Student: The target is an ANTAR domain-containing protein from Streptomyces: MEKTQLQRALSSRIVIEQAKGILAERWNATPDAAYDALRTYARARRLRISDCARHIIDQTLDTDEIPHV

The starting nanobody, numbered sequentially along its chain, is: QVQLVESGGGLVQAGDSLRLACAASGITENVGPMGWFRQAPGKEREYIARISRSGTRTYYADSVKGRYTISRDNAKNTAYLQMNSLKPEDTANYYCAAPDLRLPPYSPLGLSYWGQGTQVTVSS

Predicted complex (target, then binder):
């Protein structure tokens, strides 16, 4: 893996973990439940989970739009 | 494929009000928040307002806070910008924009759908 590709993979993991934390806190849910909801949302819309996470962090995706338990 | 079309611009006098509309069409299920920018002649584009898809979260730049109100009607896929107490320095081309969720939300790339703009001219 090229250095840039590895840096992108690490960056994607970091933003996903940050978004899980935001969702878990807002929903009073576990991080695993937040991740499952985020993954389900991204799959239904054919989006990358990391892009959804970046949009959550930047508040360009409303967390109220993501179905959750 | 989302298209944004602004309307409602025009020539008004200082102290007047205007209401701009930004209508979204196409595959709008991936349009979340909507925002307004303006660009005066010779100046950089200024981010002035944003509203979340649910309508519960708003942002205003200090230059317009208290005078402008952003709202949306999701049944019509339209965002509105109510501009009150207009001043000559509000003269600008007003653009609406929305993110493409398929792209990272970096500065210009995170706001991937742009209208063509609507001109507001405020005379003294």
């Amino acid at each position: 893996m090229e250095k840039t590709q590895l840096q992108r993979a690490l960056s994607s993991r970091i933003v996903i973990e940050q978004a899980k934390g935001i969702l878990a806190e807002r929903w009073n849910a576990t991080p695993d439940a937040a991740y499952d909801a985020l993954r389900t949302y991204a799959r239904a819309r054919r989006l990358r989970i990391s892009d959804c996470a970046r949009h959550i962090i930047d508040q360009t995706l409303d967390t109220d739009e993501i179905p959750h338990v | 494929q989302v298209q944004l079309v602004e309307s409602g611009g025009g020539l008004v006098q200082a102290g007047d009000s205007l209401r701009l509309a930004c209508a979204a069409s196409g595959i709008t299920e991936n349009v979340g928040p909507m925002g307004w920018f303006r660009q005066a002649p010779g100046k950089e584009r200024e981010y002035i307002a944003r509203i979340s898809r649910s309508g519960t979260r708003t942002y205003y730049a200090d230059s317009v806070k208290g005078r402008y109100t952003i709202s949306r009607d999701n049944a019509k896929n339209t965002a509105y910008l109510q501009m009150n107490s207009l001043k000559p320095e509000d003269t600008a081309n007003y653009y609406c924009a929305a993110p493409d969720l398929r792209l990272p939300p970096y500065s210009p790339l995170g706001l991937s759908y742009w209208g063509q703009g609507t001109q507001v001219t405020v005379s003294s």

Tutor: All structures and binding effects discussed here are computed predictions, not measurements.

Student: What does Pro33→Phe + Arg57→Lys + Pro99→Val do to the binder?

Tutor: It is predicted to improve binding greatly. The starting design has no reliable placement, but now Phe33 in CDR1 rests against target loop residues Thr60, Leu61 and Asp62. Lys57 in CDR2 forms salt bridges with target Asp62 and Asp64, and Val99 in CDR3 meets Thr60. An aromatic ring beside leucine and a positive charge beside aspartates make chemical sense, though no substitution can be credited alone. All three carry forward.

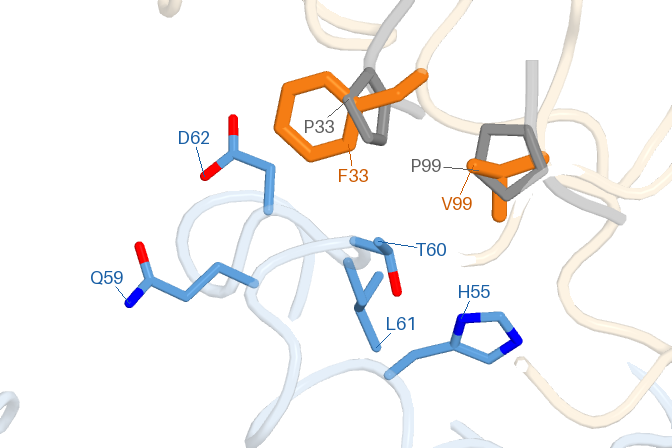
Pro33→Phe and Pro99→Val near target Thr60, Leu61 and Asp62, with old side chains gray, new ones orange and target residues blue. Throughout, dashed lines are the polar contacts of just the one model drawn; the text goes by what most predictions agree on, which may be fewer bonds.

Student: How about Arg53→Pro + Asp100→Gly?

Tutor: Compared with the best design so far, binding is predicted to be greatly impaired. Arg53 in CDR2 lies against target Glu65, close to the like-charged Arg45, while Asp100 in CDR3 grazes target His55. Removing that repulsion sounds helpful, yet the candidate has no dependable pose. Restrictive proline and flexible glycine may alter the binder's loops.

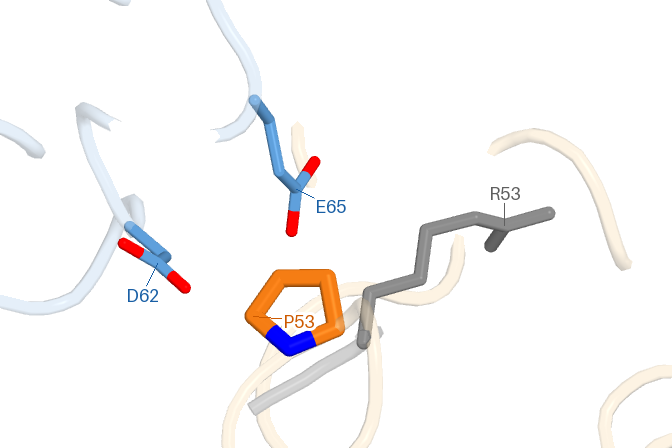
Arg53→Pro, overlaid on the earlier pose, with target Asp62 and Glu65.

Student: And Lys57→Arg + Val99→Ala + Ser107→Gly?

Tutor: These are predicted to impair binding sharply. Arg57 keeps the salt bridges, Ala99 still meets target Thr60, and position 107 has no stable contact either way. Backbone hydrogen bonds form to target Glu65 and His55, but binder Arg50 loses its bond to the backbone of target Gln59. That loss may contribute.

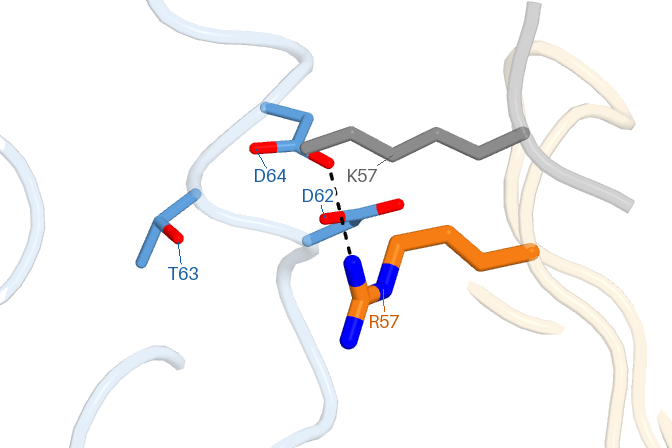
Lys57→Arg beside target Asp62, Thr63 and Asp64.

Student: What happens with Arg102→Lys + Pro105→Lys in CDR3?

Tutor: The pair is predicted to impair binding severely. Arg102 normally rests on target Leu47, and Pro105 on target Arg54 and His55. With the lysines, placement becomes uncertain, perhaps because a compact ring gives way to a flexible, charged chain.

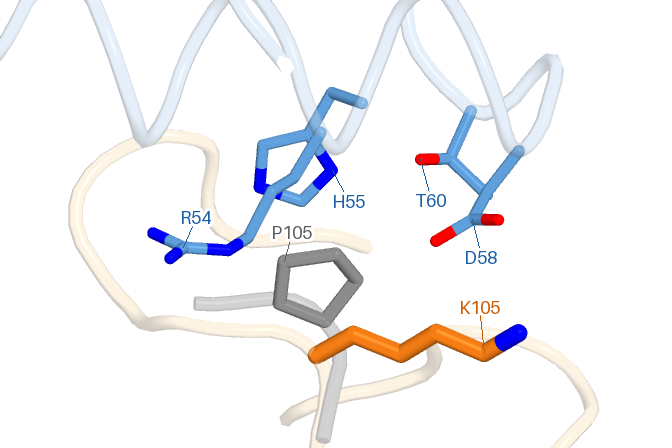
Pro105→Lys with target Arg54, His55 and Asp58.

Student: What about Ser52→Thr + Arg102→Thr?

Tutor: This candidate is predicted to improve binding and becomes the best design so far. Position 52 in CDR2 still contacts target Asp62, and position 102 still contacts target Leu47. Packing actually recedes between binder Phe33 and Asp62, and between binder Val99 and target Thr60. Branched threonines might steady the loops, but the contacts do not explain the gain.

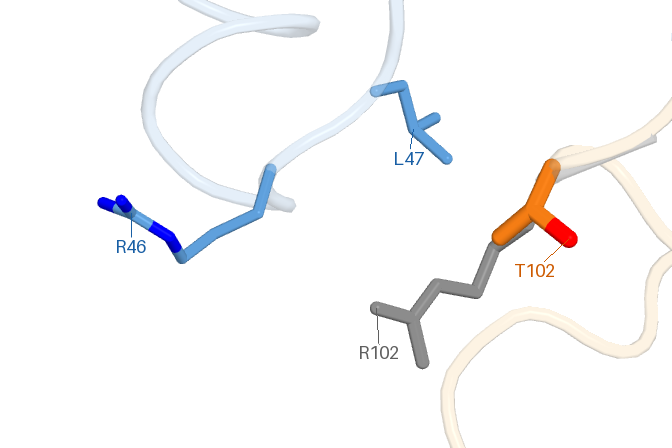
Arg102→Thr beside target Arg46 and Leu47.

Student: From there, what does Asn30→Phe + Phe33→Thr + Thr102→Leu + Leu103→Thr do?

Tutor: It is predicted to impair binding greatly, leaving no convincing pose. In CDR1, phenylalanine cannot reproduce the side-chain hydrogen bonding available to Asn30 beside target Arg45, and threonine offers target Thr60 and Leu61 less surface than Phe33. The CDR3 residues meeting target Leu47 and His55 change too, so the cause is unresolved.

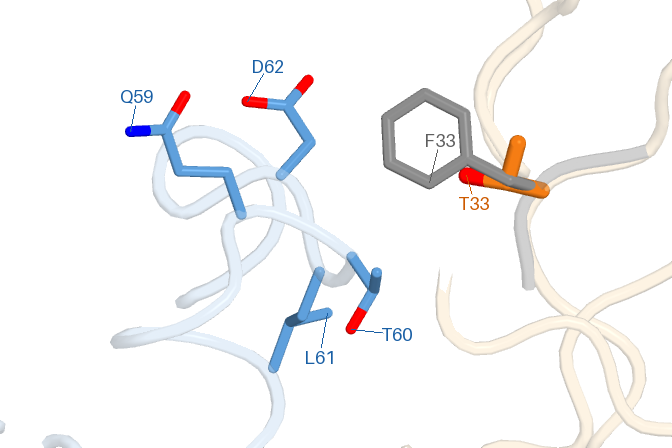
Phe33→Thr, overlaid on the earlier pose, with target Thr60 and Leu61.

Student: And Asn30→Tyr + Val99→His + Thr102→Tyr + Leu103→Asn?

Tutor: Predicted binding is again heavily impaired, and the placement is unreliable. Tyrosines replace small residues that both contact target Leu47, and histidine adds bulk near target His55 and Thr60, so crowding is plausible. Leu103 bonds to His55 through its backbone, which asparagine could in principle preserve.

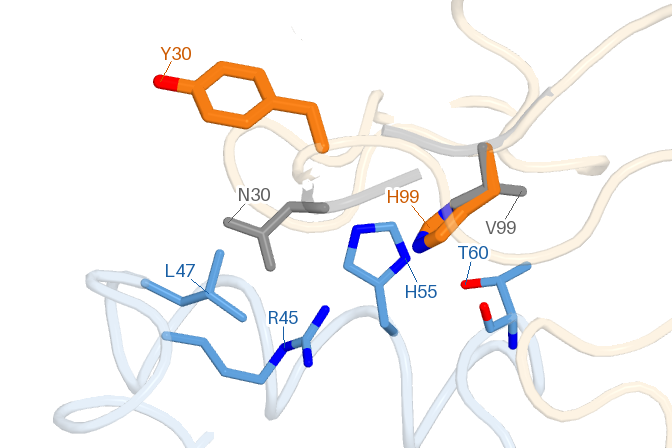
Val99→His and Asn30→Tyr, overlaid on the earlier pose, with target Arg45, Leu47, His55 and Thr60.

Student: How does Glu29→Thr + Thr102→Val fare?

Tutor: It is predicted to impair binding markedly. Position 29 in CDR1 loses a faint contact with target Arg45, while Val102 stays on target Leu47 and binder Val99 regains packing with target Thr60. Losing glutamate's charge or threonine's hydroxyl might matter, but these small contact changes hardly explain so large an effect.

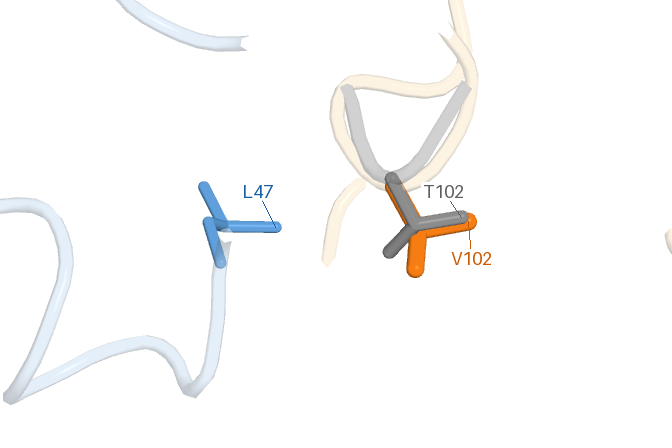
Thr102→Val beside target Leu47.

Student: What of Thr52→Ser + Asp100→Leu + Pro105→Lys?

Tutor: Together they are predicted to impair binding greatly, with no trustworthy pose. The binder gives up a methyl group beside target Asp62, a charge near target His55, and the proline seated against target Arg54, His55 and Asp58. Lysine at 105 is a suspect again, though it is not isolated.

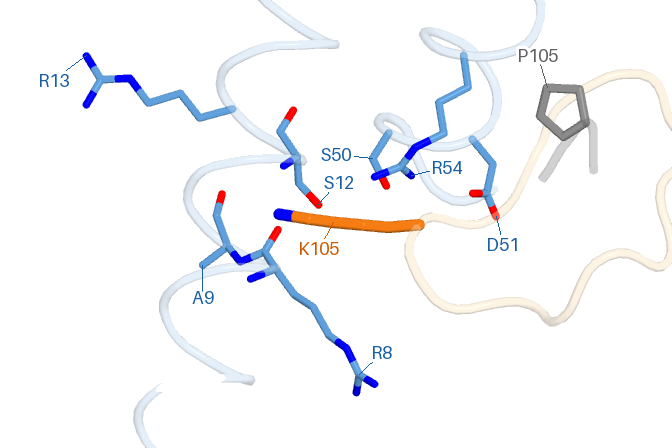
Pro105→Lys, overlaid on the earlier pose, with target residues including Arg8, Arg13, Asp51 and Arg54.

Student: What follows from Ser54→Tyr + Val99→Met + Leu101→Glu + Pro104→Phe?

Tutor: Binding is predicted to be severely impaired, and the pose becomes uncertain. Leu101 in CDR3 nestles among target Leu47, His55 and Leu61, a largely nonpolar patch where glutamate would probably be costly to bury. The other substitutions add bulk where Ser54 bonds to target Glu65, Val99 skims target Thr60, and Pro104 meets target Asp51.

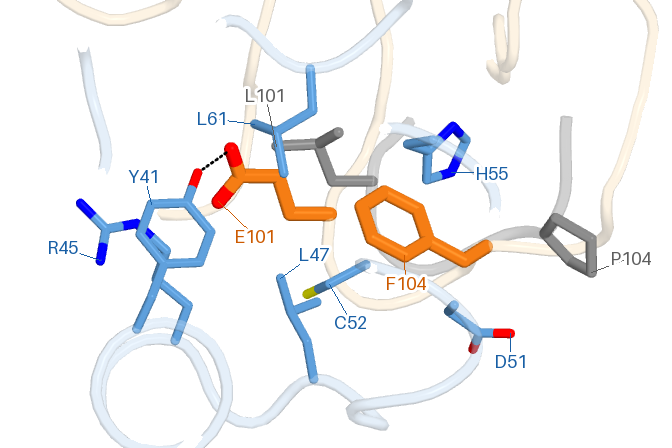
Leu101→Glu and Pro104→Phe with target Leu47, Asp51, His55 and Leu61.

Student: And Phe33→Lys + Arg50→Phe + Pro105→Glu?

Tutor: This set is predicted to impair binding greatly, and no clear placement emerges. It removes the ring on target Thr60 and Leu61, the CDR2 hydrogen bond to target Gln59, and the proline beside target Arg54 and Asp58. Neither charge at 105 has accompanied a gain, suggesting that shape may matter more there.

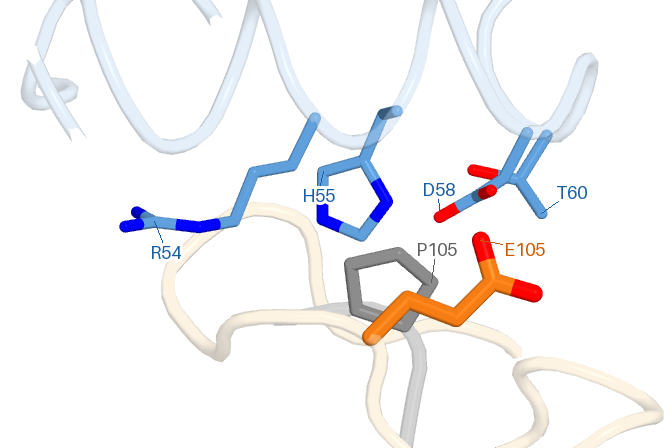
Pro105→Glu with target Arg54, His55 and Asp58.

Student: What does Phe33→Trp + Lys57→Asn + Gly110→Pro give?

Tutor: It is predicted to impair binding substantially. Trp33, although larger, keeps target Thr60 but loses Leu61. Asn57 hydrogen-bonds to target Asp62 in place of the salt bridges to Asp62 and Asp64. Position 110 in CDR3 loses its light touch on Thr60, and binder Arg50 its bond to target Gln59. The fit along this target loop seems to suffer in both shape and charge.

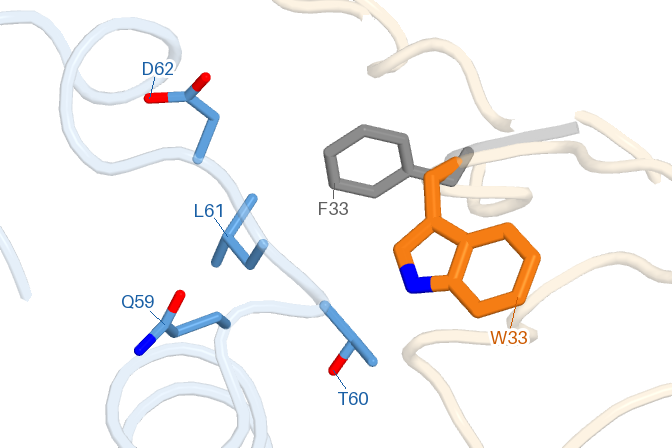
Phe33→Trp beside target Gln59, Thr60, Leu61 and Asp62.

Student: How about Phe33→Asn + Arg53→His + Pro104→His + Pro105→Ile?

Tutor: The prediction is greatly impaired binding. New hydrogen bonds join Asn33 to the backbone of target Thr60, His104 to target Asp58, and binder Thr52 and Ser54 to target Glu65. However, the Phe33 packing and Arg50 bond disappear, Ile105 finds no lasting contact, and His53 only brushes target Arg45 and Glu65. Polar contacts must compete with water and may not repay the lost packing.

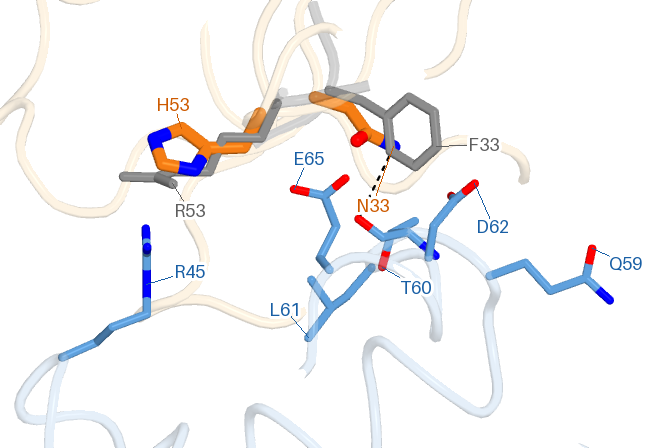
Phe33→Asn and Arg53→His with target Arg45, Thr60, Leu61 and Glu65.

Student: And Arg50→Thr + Leu101→Thr + Gly110→Phe?

Tutor: These are predicted to impair binding severely, leaving the pose unresolved. Threonine is probably too short at 50 to reach target Gln59, and too small and polar at 101 to cover target Leu47 and Leu61. Phe110 may also crowd target Thr60.

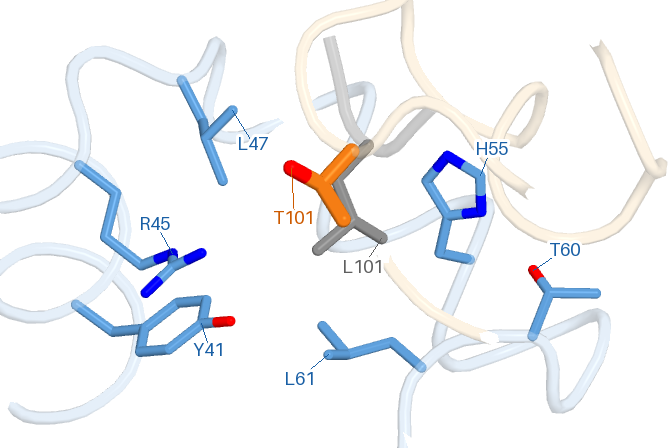
Leu101→Thr, overlaid on the earlier pose, with target Leu47, His55 and Leu61.

Student: What happens with Leu103→Ser + Pro104→Ser?

Tutor: The serines are predicted to impair binding strongly. Ser103 retains the backbone hydrogen bond to target His55, but Ser104 only skims target Asp51 and Arg54, whereas proline sits against Asp51. Contacts gained elsewhere with target His55, Thr60 and Glu65 do not compensate. A floppier CDR3 is one possible reason.

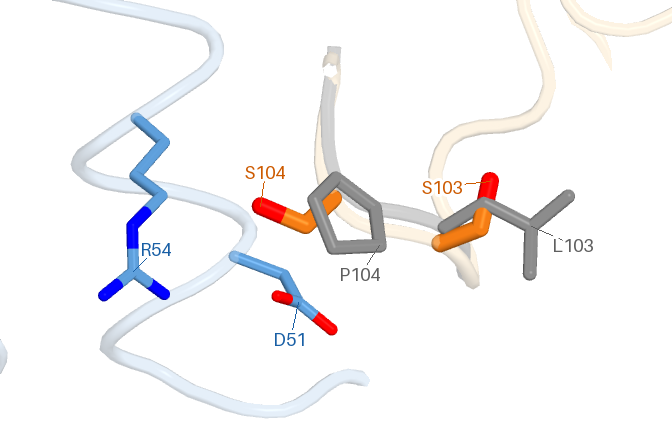
Leu103→Ser and Pro104→Ser near target Asp51 and Arg54.

Student: How does Thr52→Lys + Val99→Gly compare with the best design so far?

Tutor: It is predicted to impair binding greatly, with no reliable placement. Lysine might seem suited to target Asp62, but may not fit where compact Thr52 sits. Glycine removes a side chain near target His55 and Thr60 and could loosen CDR3.

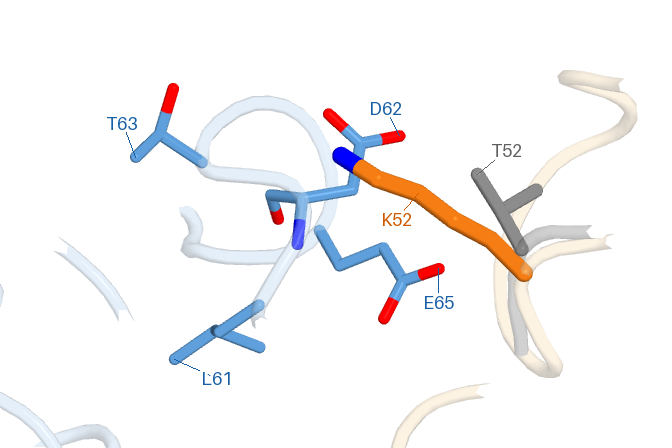
Thr52→Lys, overlaid on the earlier pose, with target Leu61, Asp62 and Glu65.

Student: What about Val31→Ile + Arg53→Tyr + Leu103→Tyr + Leu109→Tyr?

Tutor: Binding is predicted to improve, making this the best design so far. Tyr53 removes a positive charge near target Arg45, plausibly easing repulsion, though it only grazes Glu65, where arginine has a backbone bond. Binder Ser54 and Tyr59 gain hydrogen bonds to target Glu65 and Asp62 respectively, while binder Asn30 now bonds only to the backbone of Arg45. Tyr103 keeps the backbone bond to target His55, Tyr109 in CDR3 remains marginal at target Thr60, and Ile31 in CDR1 makes no lasting contact. The candidates with proline or histidine at 53 also lose that arginine yet fare poorly, so the credit belongs to the set, and all four carry forward.

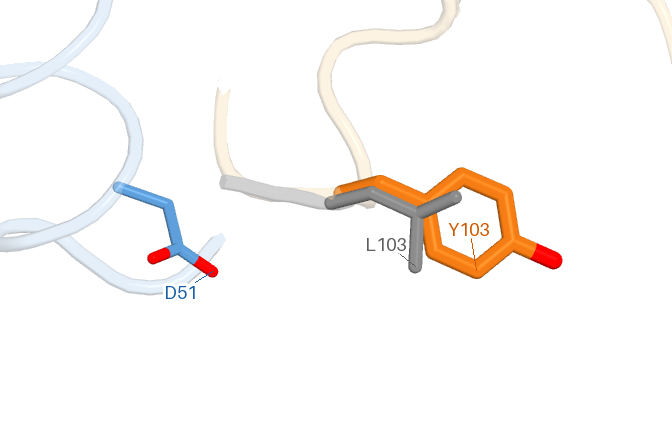
Leu103→Tyr near target Asp51.

Student: On that design, what does Arg50→Lys + Asp100→Leu + Thr102→Ala do?

Tutor: It is predicted to impair binding sharply. Lys50 keeps the charge but loses the bond to target Gln59, suggesting that arginine's reach and geometry matter. Ala102 makes only glancing contact with target Leu47 and Asp51, and position 100 stays peripheral to target His55.

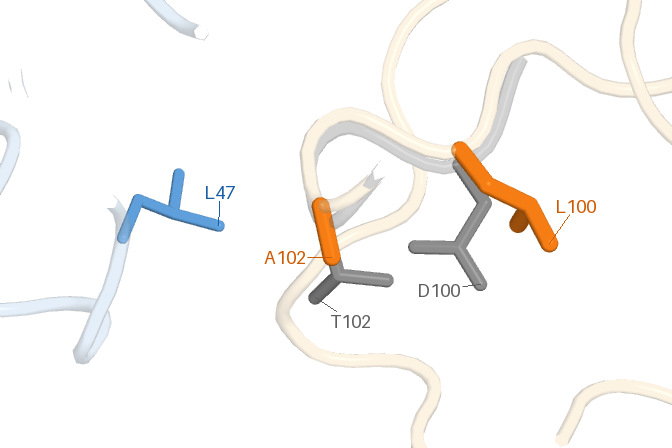
Thr102→Ala and Asp100→Leu with target Leu47.

Student: And Thr102→Pro + Tyr109→Gly?

Tutor: Predicted binding is greatly impaired. Pro102 still meets target Leu47, and Gly109 still skims target Thr60. Binder Val99 and Leu101 gain contacts, but Pro104 comes away from target Asp51. CDR3 may shift, though the contacts give no clear explanation.

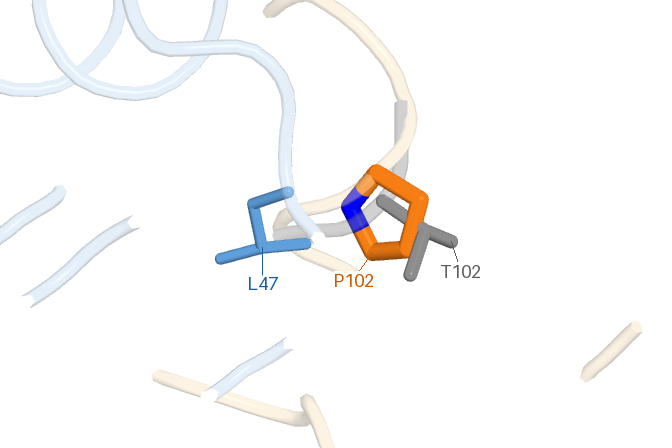
Thr102→Pro beside target Leu47.

Student: Which design is best overall, and what does this target want?

Tutor: The design completed by Val31→Ile + Arg53→Tyr + Leu103→Tyr + Leu109→Tyr is predicted to improve binding greatly over the start: QVQLVESGGGLVQAGDSLRLACAASGITENIGFMGWFRQAPGKEREYIARITYSGTKTYYADSVKGRYTISRDNAKNTAYLQMNSLKPEDTANYYCAAVDLTYPPYSPYGLSYWGQGTQVTVSS

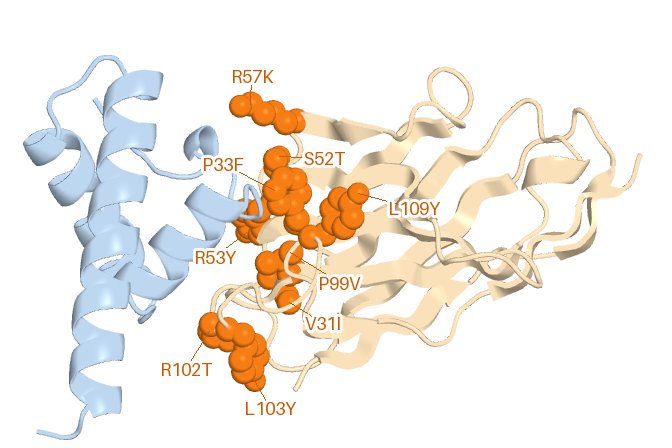
The whole final complex, with the target pale blue, the binder pale orange and side chains that differ from the start as orange spheres.

Tutor: Along the target's Gln59 to Glu65 stretch, the predictions favor binder Phe33 for packing, compact Thr52, positive Lys57 facing the aspartates, and hydrogen bonds from Arg50, Ser54 and Tyr59. Around target Leu47, they favor the binder's nonpolar Leu101 with small, polar Asn30 and Thr102. Against the target helix spanning Asp51 to Asp58, they favor the binder's Tyr103 backbone bond and the rings of Pro104 and Pro105.

They disfavor charge at binder positions 101 and 105, bulky rings at 30, and replacing Phe33 or Arg50. Since every candidate combines substitutions, each of these preferences is an inference.